# A minibinder for an archaeal DUF5615 protein

The target is a DUF5615 domain-containing protein from Archaea.

Target sequence: MKFIADENVPLKAIEKLREDMDIKSVIEIKKGMRDLEIVKISSEEKAVIITFDKDFGRLATVSKVKPFGVILLRIQPKSIEYIYKYIKWLIKMNINFNGKLIIARENNIREIKIK

Starting binder sequence: SEQGLIPTERDERRLSPAERRQVARAVRELEAAEGLPDAEVRALIRRILRAARSEAALKILYFHVQPRFPDLPPGELRAIYREALRALRRRRRQ

All structures and binding effects described here are computed, not measured.

## 1. T8S + F63T

In the starting binder, the current lead, Thr8 grazes target Asn108, while Phe63 in helix 4 rests against target Trp89 and the stretch from Glu106 to Ile109. Here is what T8S + F63T is predicted to do: it lowers affinity sharply. No reliable complex emerges. Losing the broad phenyl ring is a plausible cause, but the two changes cannot be separated.

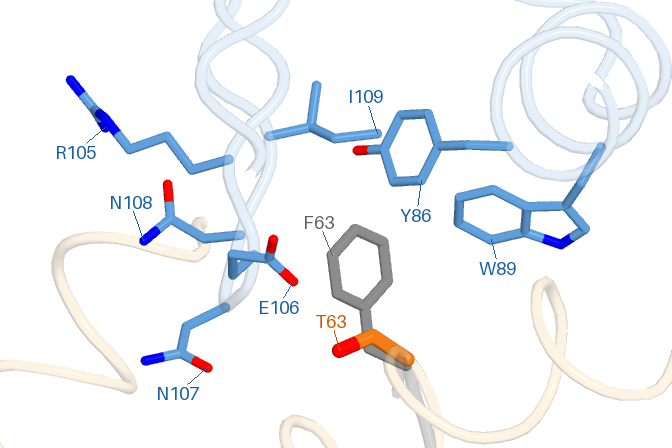
F63T on the lead's pose, with the old side chain gray, the new one orange, and target residues including Trp89 and Ile109 blue. Only one of the repeated predictions is pictured each time, with dashes for its possible hydrogen bonds; the description keeps to bonds found in a majority of the models.

## 2. I6T + R68N

Binder Ile6, in the N-terminal loop, lies against target Met93 and Ile109, and binder Arg68 sits near the like-charged target Lys78. The binder bearing I6T + R68N is predicted to engage the target less tightly than the current lead does. Its placement is uncertain. Polar threonine may suit the hydrophobic patch poorly, though either change could be responsible.

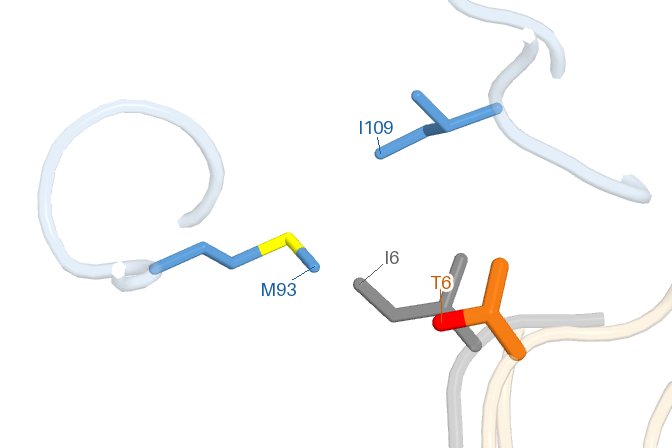
I6T beside target Met93 and Ile109.

## 3. F63G

This change removes the binder side chain that spans target Trp89 and residues 106 to 109. With F63G, the modelled binder holds the target far less firmly. No dependable pose is found. Glycine probably leaves a gap in the interface and may also loosen helix 4.

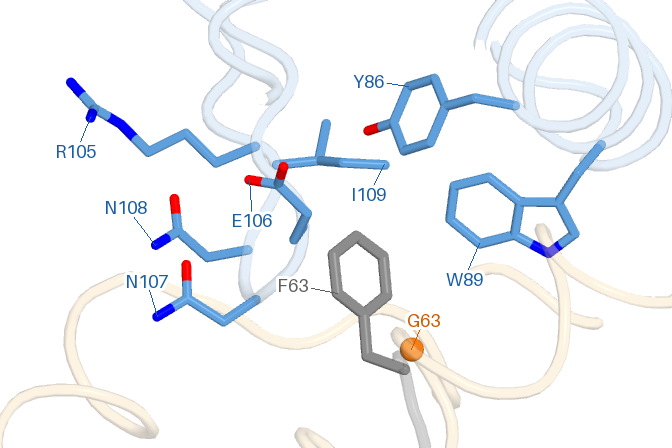
F63G near target Tyr86, Trp89 and Arg105 to Ile109.

## 4. E31W

Binder Glu31, in helix 2, forms a salt bridge with target Lys78. The predicted effect of E31W on affinity is negligible. The tryptophan leans on target Tyr82 and Lys85 instead, so new packing may offset the lost charge pair. Glu31 stays.

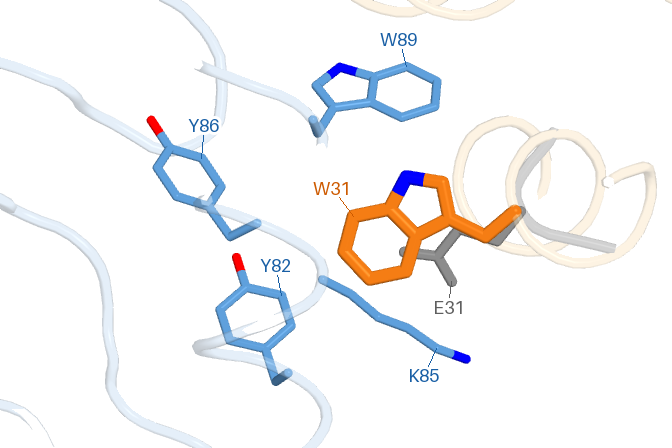
E31W near target Tyr82 and Lys85, with the lead laid onto the variant's pose.

## 5. E9W

Binder Glu9, in helix 1, lies along target Arg105 and forms a salt bridge with it. E9W is predicted to lower affinity steeply. The variant cannot be placed reliably. A bulky, neutral ring is probably a poor substitute for a carboxylate beside arginine.

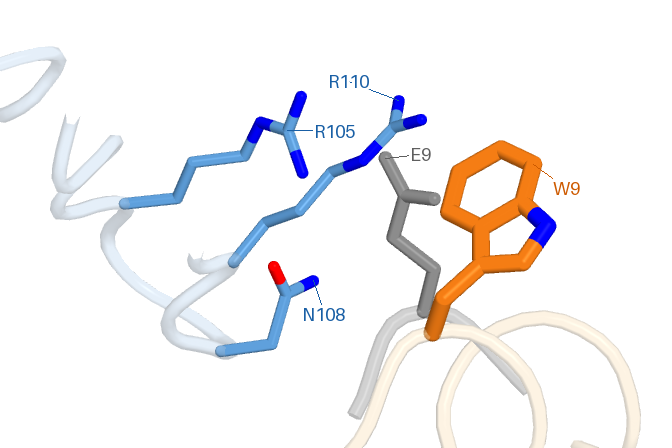
E9W on the lead's pose, near target Arg105, Asn108 and Arg110.

## 6. P7R + E12L

Binder Pro7 touches target Asn107 and Asn108 and shares a backbone hydrogen bond with target Ile109. Binder Glu12 hydrogen-bonds to both asparagines. The binder bearing P7R + E12L is expected to engage the target far less tightly than the current lead does. Its pose is unresolved. Arginine may disturb the loop's shape, and leucine's side chain cannot hydrogen-bond, but neither is tested alone.

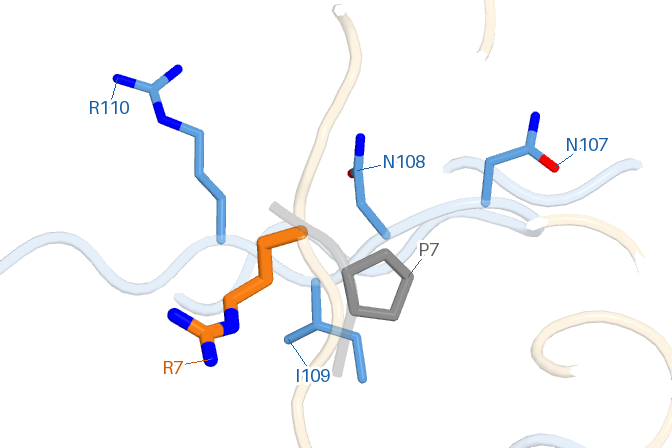
P7R beside target Asn107 to Arg110.

## 7. R68H

Binder Arg68, in helix 4, holds a positive charge close to target Lys78. With R68H, the binder is predicted to hold the target less firmly. No clear pose results, and the contacts do not explain the loss. As in variant 2, removing an apparent repulsion brings no gain.

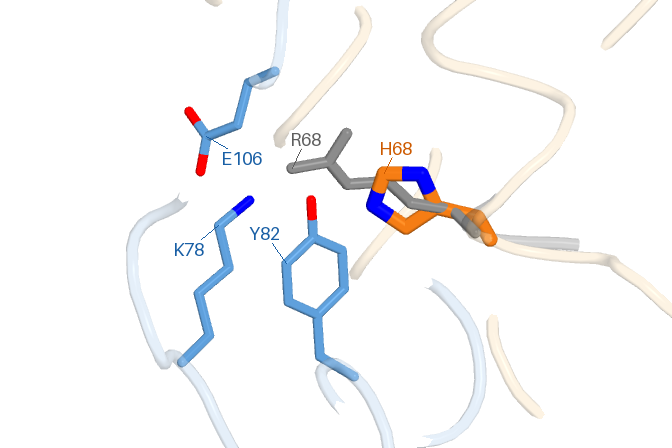
R68H near target Lys78, Tyr82 and Glu106.

## 8. I60Y

Binder Ile60, also in helix 4, rests against target Asn107. The computed effect of I60Y on affinity is detrimental. The binding geometry is uncertain, but the larger tyrosine may crowd this target loop.

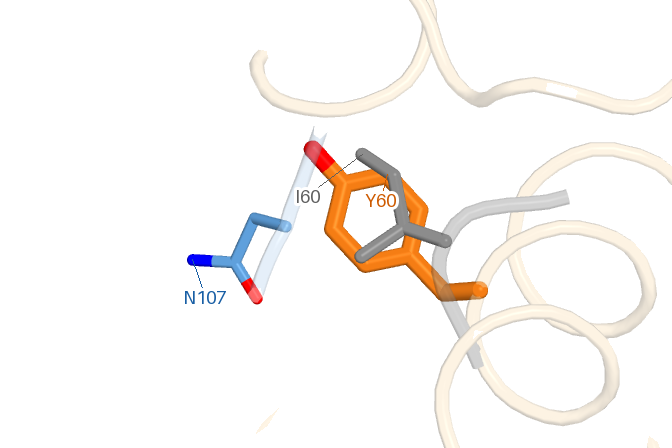
I60Y beside target Asn107.

## 9. E9P

This change replaces binder Glu9, the salt-bridge partner of target Arg105. The prediction for E9P is a large drop in affinity. No trustworthy complex forms. Proline may distort helix 1, but the similar result with tryptophan points to the missing negative charge as a shared cause.

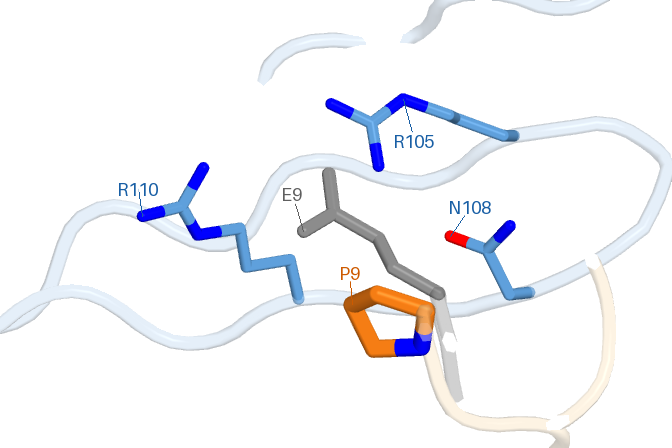
E9P on the lead's pose, near target Arg105, Asn108 and Arg110.

## 10. E12Y + F63R

Binder Glu12 hydrogen-bonds to target Asn107 and Asn108, and binder Phe63 covers the adjoining surface out to target Trp89. The binder bearing E12Y + F63R is predicted to engage the target much less tightly than the current lead does. Its position is unresolved. Burying arginine's charge would be costly, although the tyrosine may contribute too.

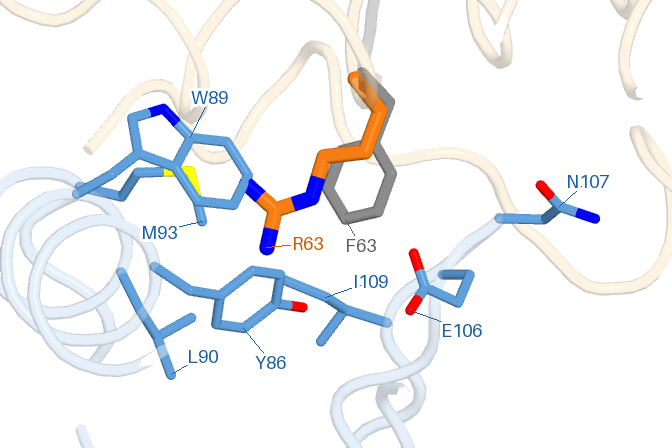
F63R on the lead's pose, near target Trp89, Met93 and Ile109.

## 11. Q3E

Binder Gln3, in the N-terminal loop, hydrogen-bonds to the backbone of target Asn94. With Q3E, the modelled binder holds the target about as firmly as before. The glutamate makes no lasting contact, suggesting that this bond adds little. Gln3 stays.

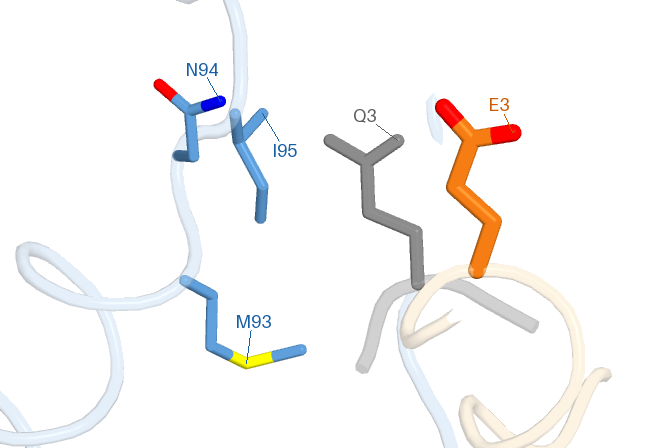
Q3E near target Met93, Asn94 and Ile95.

## 12. T8I

Binder Thr8, just before helix 1, only brushes target Asn108. The expected effect of T8I on affinity is strongly detrimental. No reliable pose is found, and so light a contact does not explain the loss. The threonine hydroxyl may cap helix 1, which isoleucine cannot do.

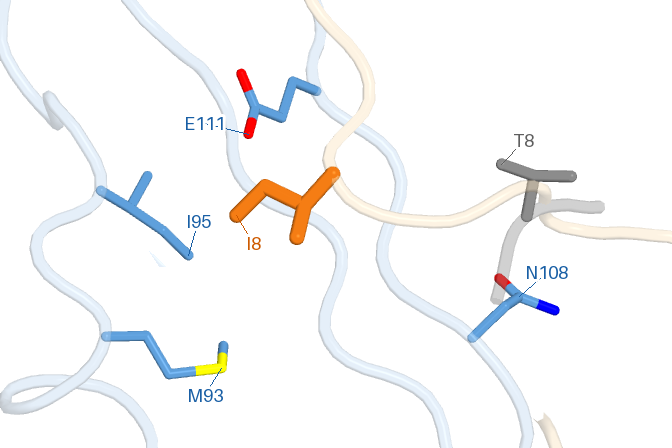
T8I on the lead's pose, near target Met93, Ile95, Asn108 and Glu111.

## 13. F63M

Binder Phe63 sits between target Trp89 and residues 106 to 109. Here is what F63M is predicted to do: it raises affinity. Methionine keeps those contacts and adds target Tyr86, while binder Ile6 gains target Ile95. A long, flexible, nonpolar chain probably fits this surface better than a rigid ring. This variant becomes the current lead.

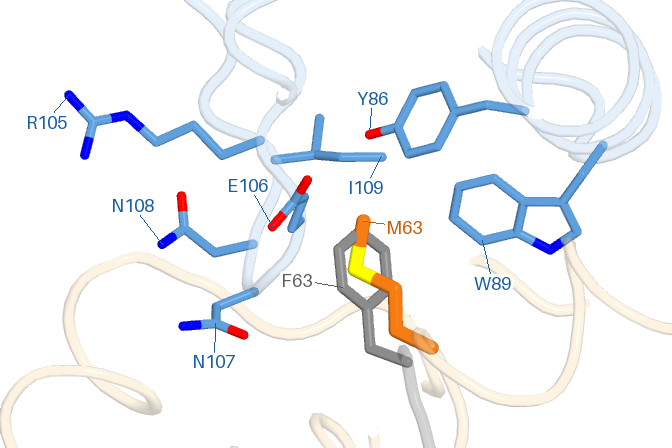
F63M among target Tyr86, Trp89 and Arg105 to Ile109.

## 14. P70V

Binder Pro70, in the loop after helix 4, touches target Lys85. The binder bearing P70V is predicted to engage the target more tightly than the current lead does. Valine also reaches target Lys88 and Trp89, probably covering more nonpolar surface on that helix. The gain comes although binder Ile6 loses target Ile95 and binder Glu9 loses a salt bridge with target Arg110. P70V joins F63M in the current lead.

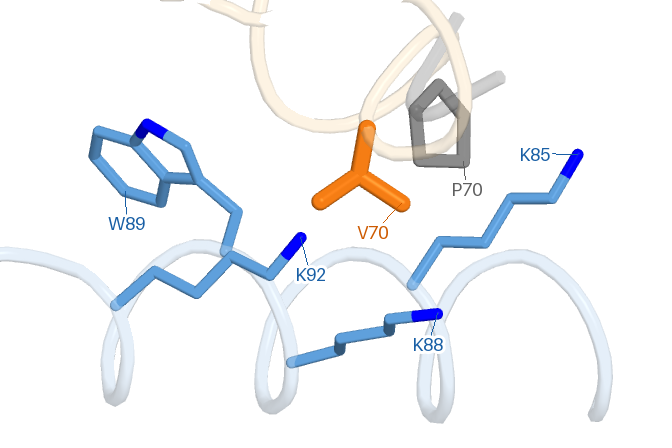
P70V beside target Lys85, Lys88, Trp89 and Lys92.

## 15. E12S + V23T

Binder Glu12 hydrogen-bonds to target Asn107 and Asn108, and binder Val23, in helix 2, skims Asn107. With E12S + V23T, the binder is expected to hold the target about as firmly. Serine keeps a hydrogen bond to Asn107, threonine makes no persistent contact, and binder Pro7 loses its backbone bond to target Ile109. A small polar residue seems sufficient at position 12, at least in this pairing. Neither change is kept.

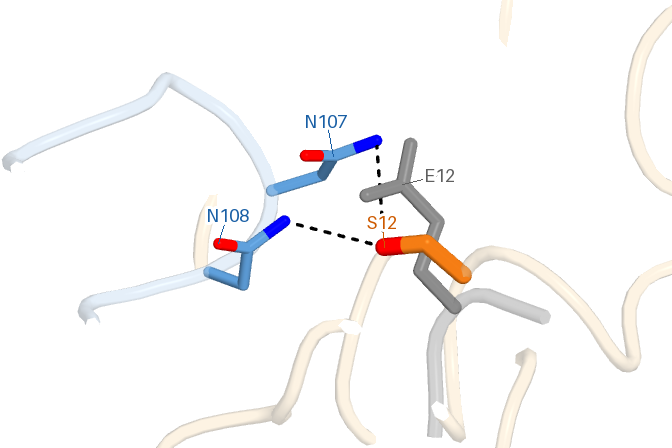
E12S beside target Asn107 and Asn108.

## 16. M63L + P67I

Binder Met63 contacts target Trp89 and residues 106 to 109, while binder Pro67, in helix 4, lies against target Tyr86 and Trp89. The predicted effect of M63L + P67I on affinity is detrimental. The binder adopts a different pose, with Leu63 against target Arg58 and Ile67 among target Lys54, Arg58, Leu72, Leu101 and Ile103. Branched leucine may fit the original site poorly, but the pair does not isolate it. The lead is unchanged.

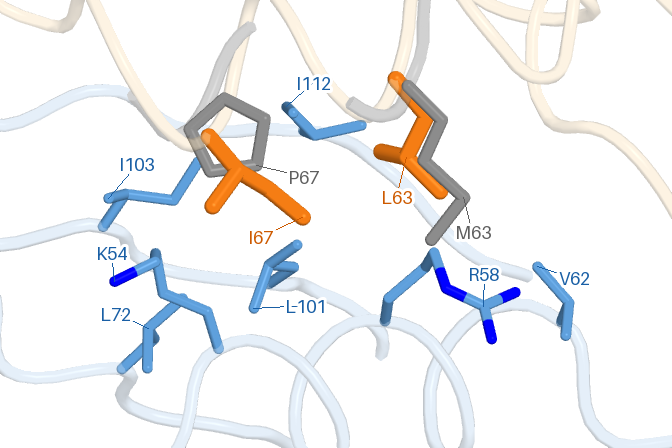
M63L + P67I near target Lys54, Arg58, Leu72, Leu101 and Ile103, with the lead laid onto the variant's pose.

## 17. E2D

Binder Glu2, near the N-terminus, rests against target Met93. E2D is predicted to leave affinity essentially unchanged. The shorter aspartate only grazes Met93, while binder His64 gains a hydrogen bond to the backbone of target Glu106. This peripheral position seems to matter little, and Glu2 stays.

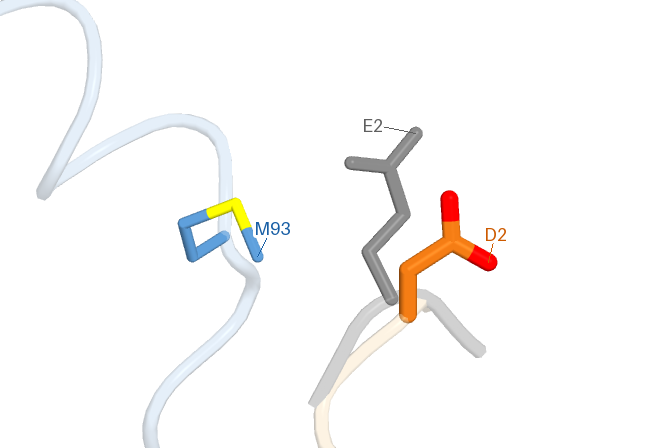
E2D beside target Met93.

## 18. G4D + P67I

Binder Gly4, in the N-terminal loop, has no stable target contact, and binder Pro67 touches target Tyr86 and Trp89. The binder bearing G4D + P67I is predicted to engage the target far more tightly than the current lead does.

Asp4 makes no lasting contact either, whereas Ile67 keeps both aromatic neighbors and adds target Lys85. Binder Ile6, Pro7 and Glu9 gain contact with target Ile95, Asn108 and Arg110, respectively, while binder Met63 loses target Glu106, Asn108 and Ile109. Isoleucine may improve packing and regularize helix 4, but an indirect contribution from Asp4 cannot be excluded. The contrast with variant 16 suggests that any benefit of Ile67 depends on Met63, Asp4 or both. Both changes are carried forward.

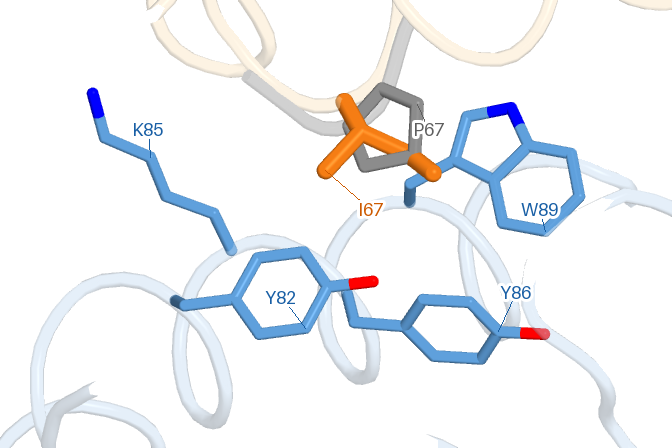
P67I beside target Tyr82, Lys85, Tyr86 and Trp89.

## The final design

The best design overall carries G4D + F63M + P67I + P70V. It has a confidently modelled interface and is predicted to bind far more tightly than the starting binder.

Final binder sequence: SEQDLIPTERDERRLSPAERRQVARAVRELEAAEGLPDAEVRALIRRILRAARSEAALKILYMHVQIRFVDLPPGELRAIYREALRALRRRRRQ

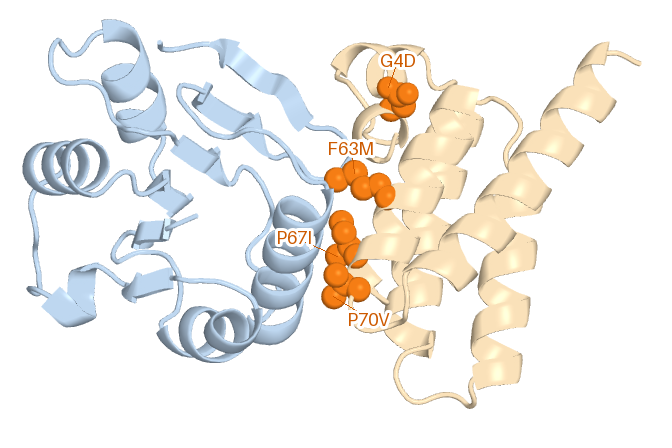
The final complex, with the target pale blue, the binder pale orange and the side chains that differ from the start as orange spheres.

## What the predictions favor against this target

The predictions favor nonpolar side chains against the target helix bearing Lys85, Tyr86, Lys88 and Trp89. On the binder, these are flexible methionine at 63, valine at 70 and, together with Met63 and Asp4, isoleucine at 67. Binder Ile6 covers the neighboring hydrophobic patch of target Met93, Ile95 and Ile109.

Along target Arg105 to Arg110, they favor polar partners. Binder Glu9 pairs with the arginines, and a hydrogen-bonding residue at 12, glutamate or serine, meets Asn107. Binder Pro7 and His64 add hydrogen bonds to the target backbone. Binder Thr8, Ile60 and Arg68 are best retained, while positions 2, 3 and 31 tolerate the changes tried.

The changes to avoid are removing the negative charge at binder position 9, or placing glycine at 63, isoleucine at 8, tyrosine at 60 or histidine at 68. Threonine, arginine and leucine at 63 are also disfavored, although each is seen only alongside another change.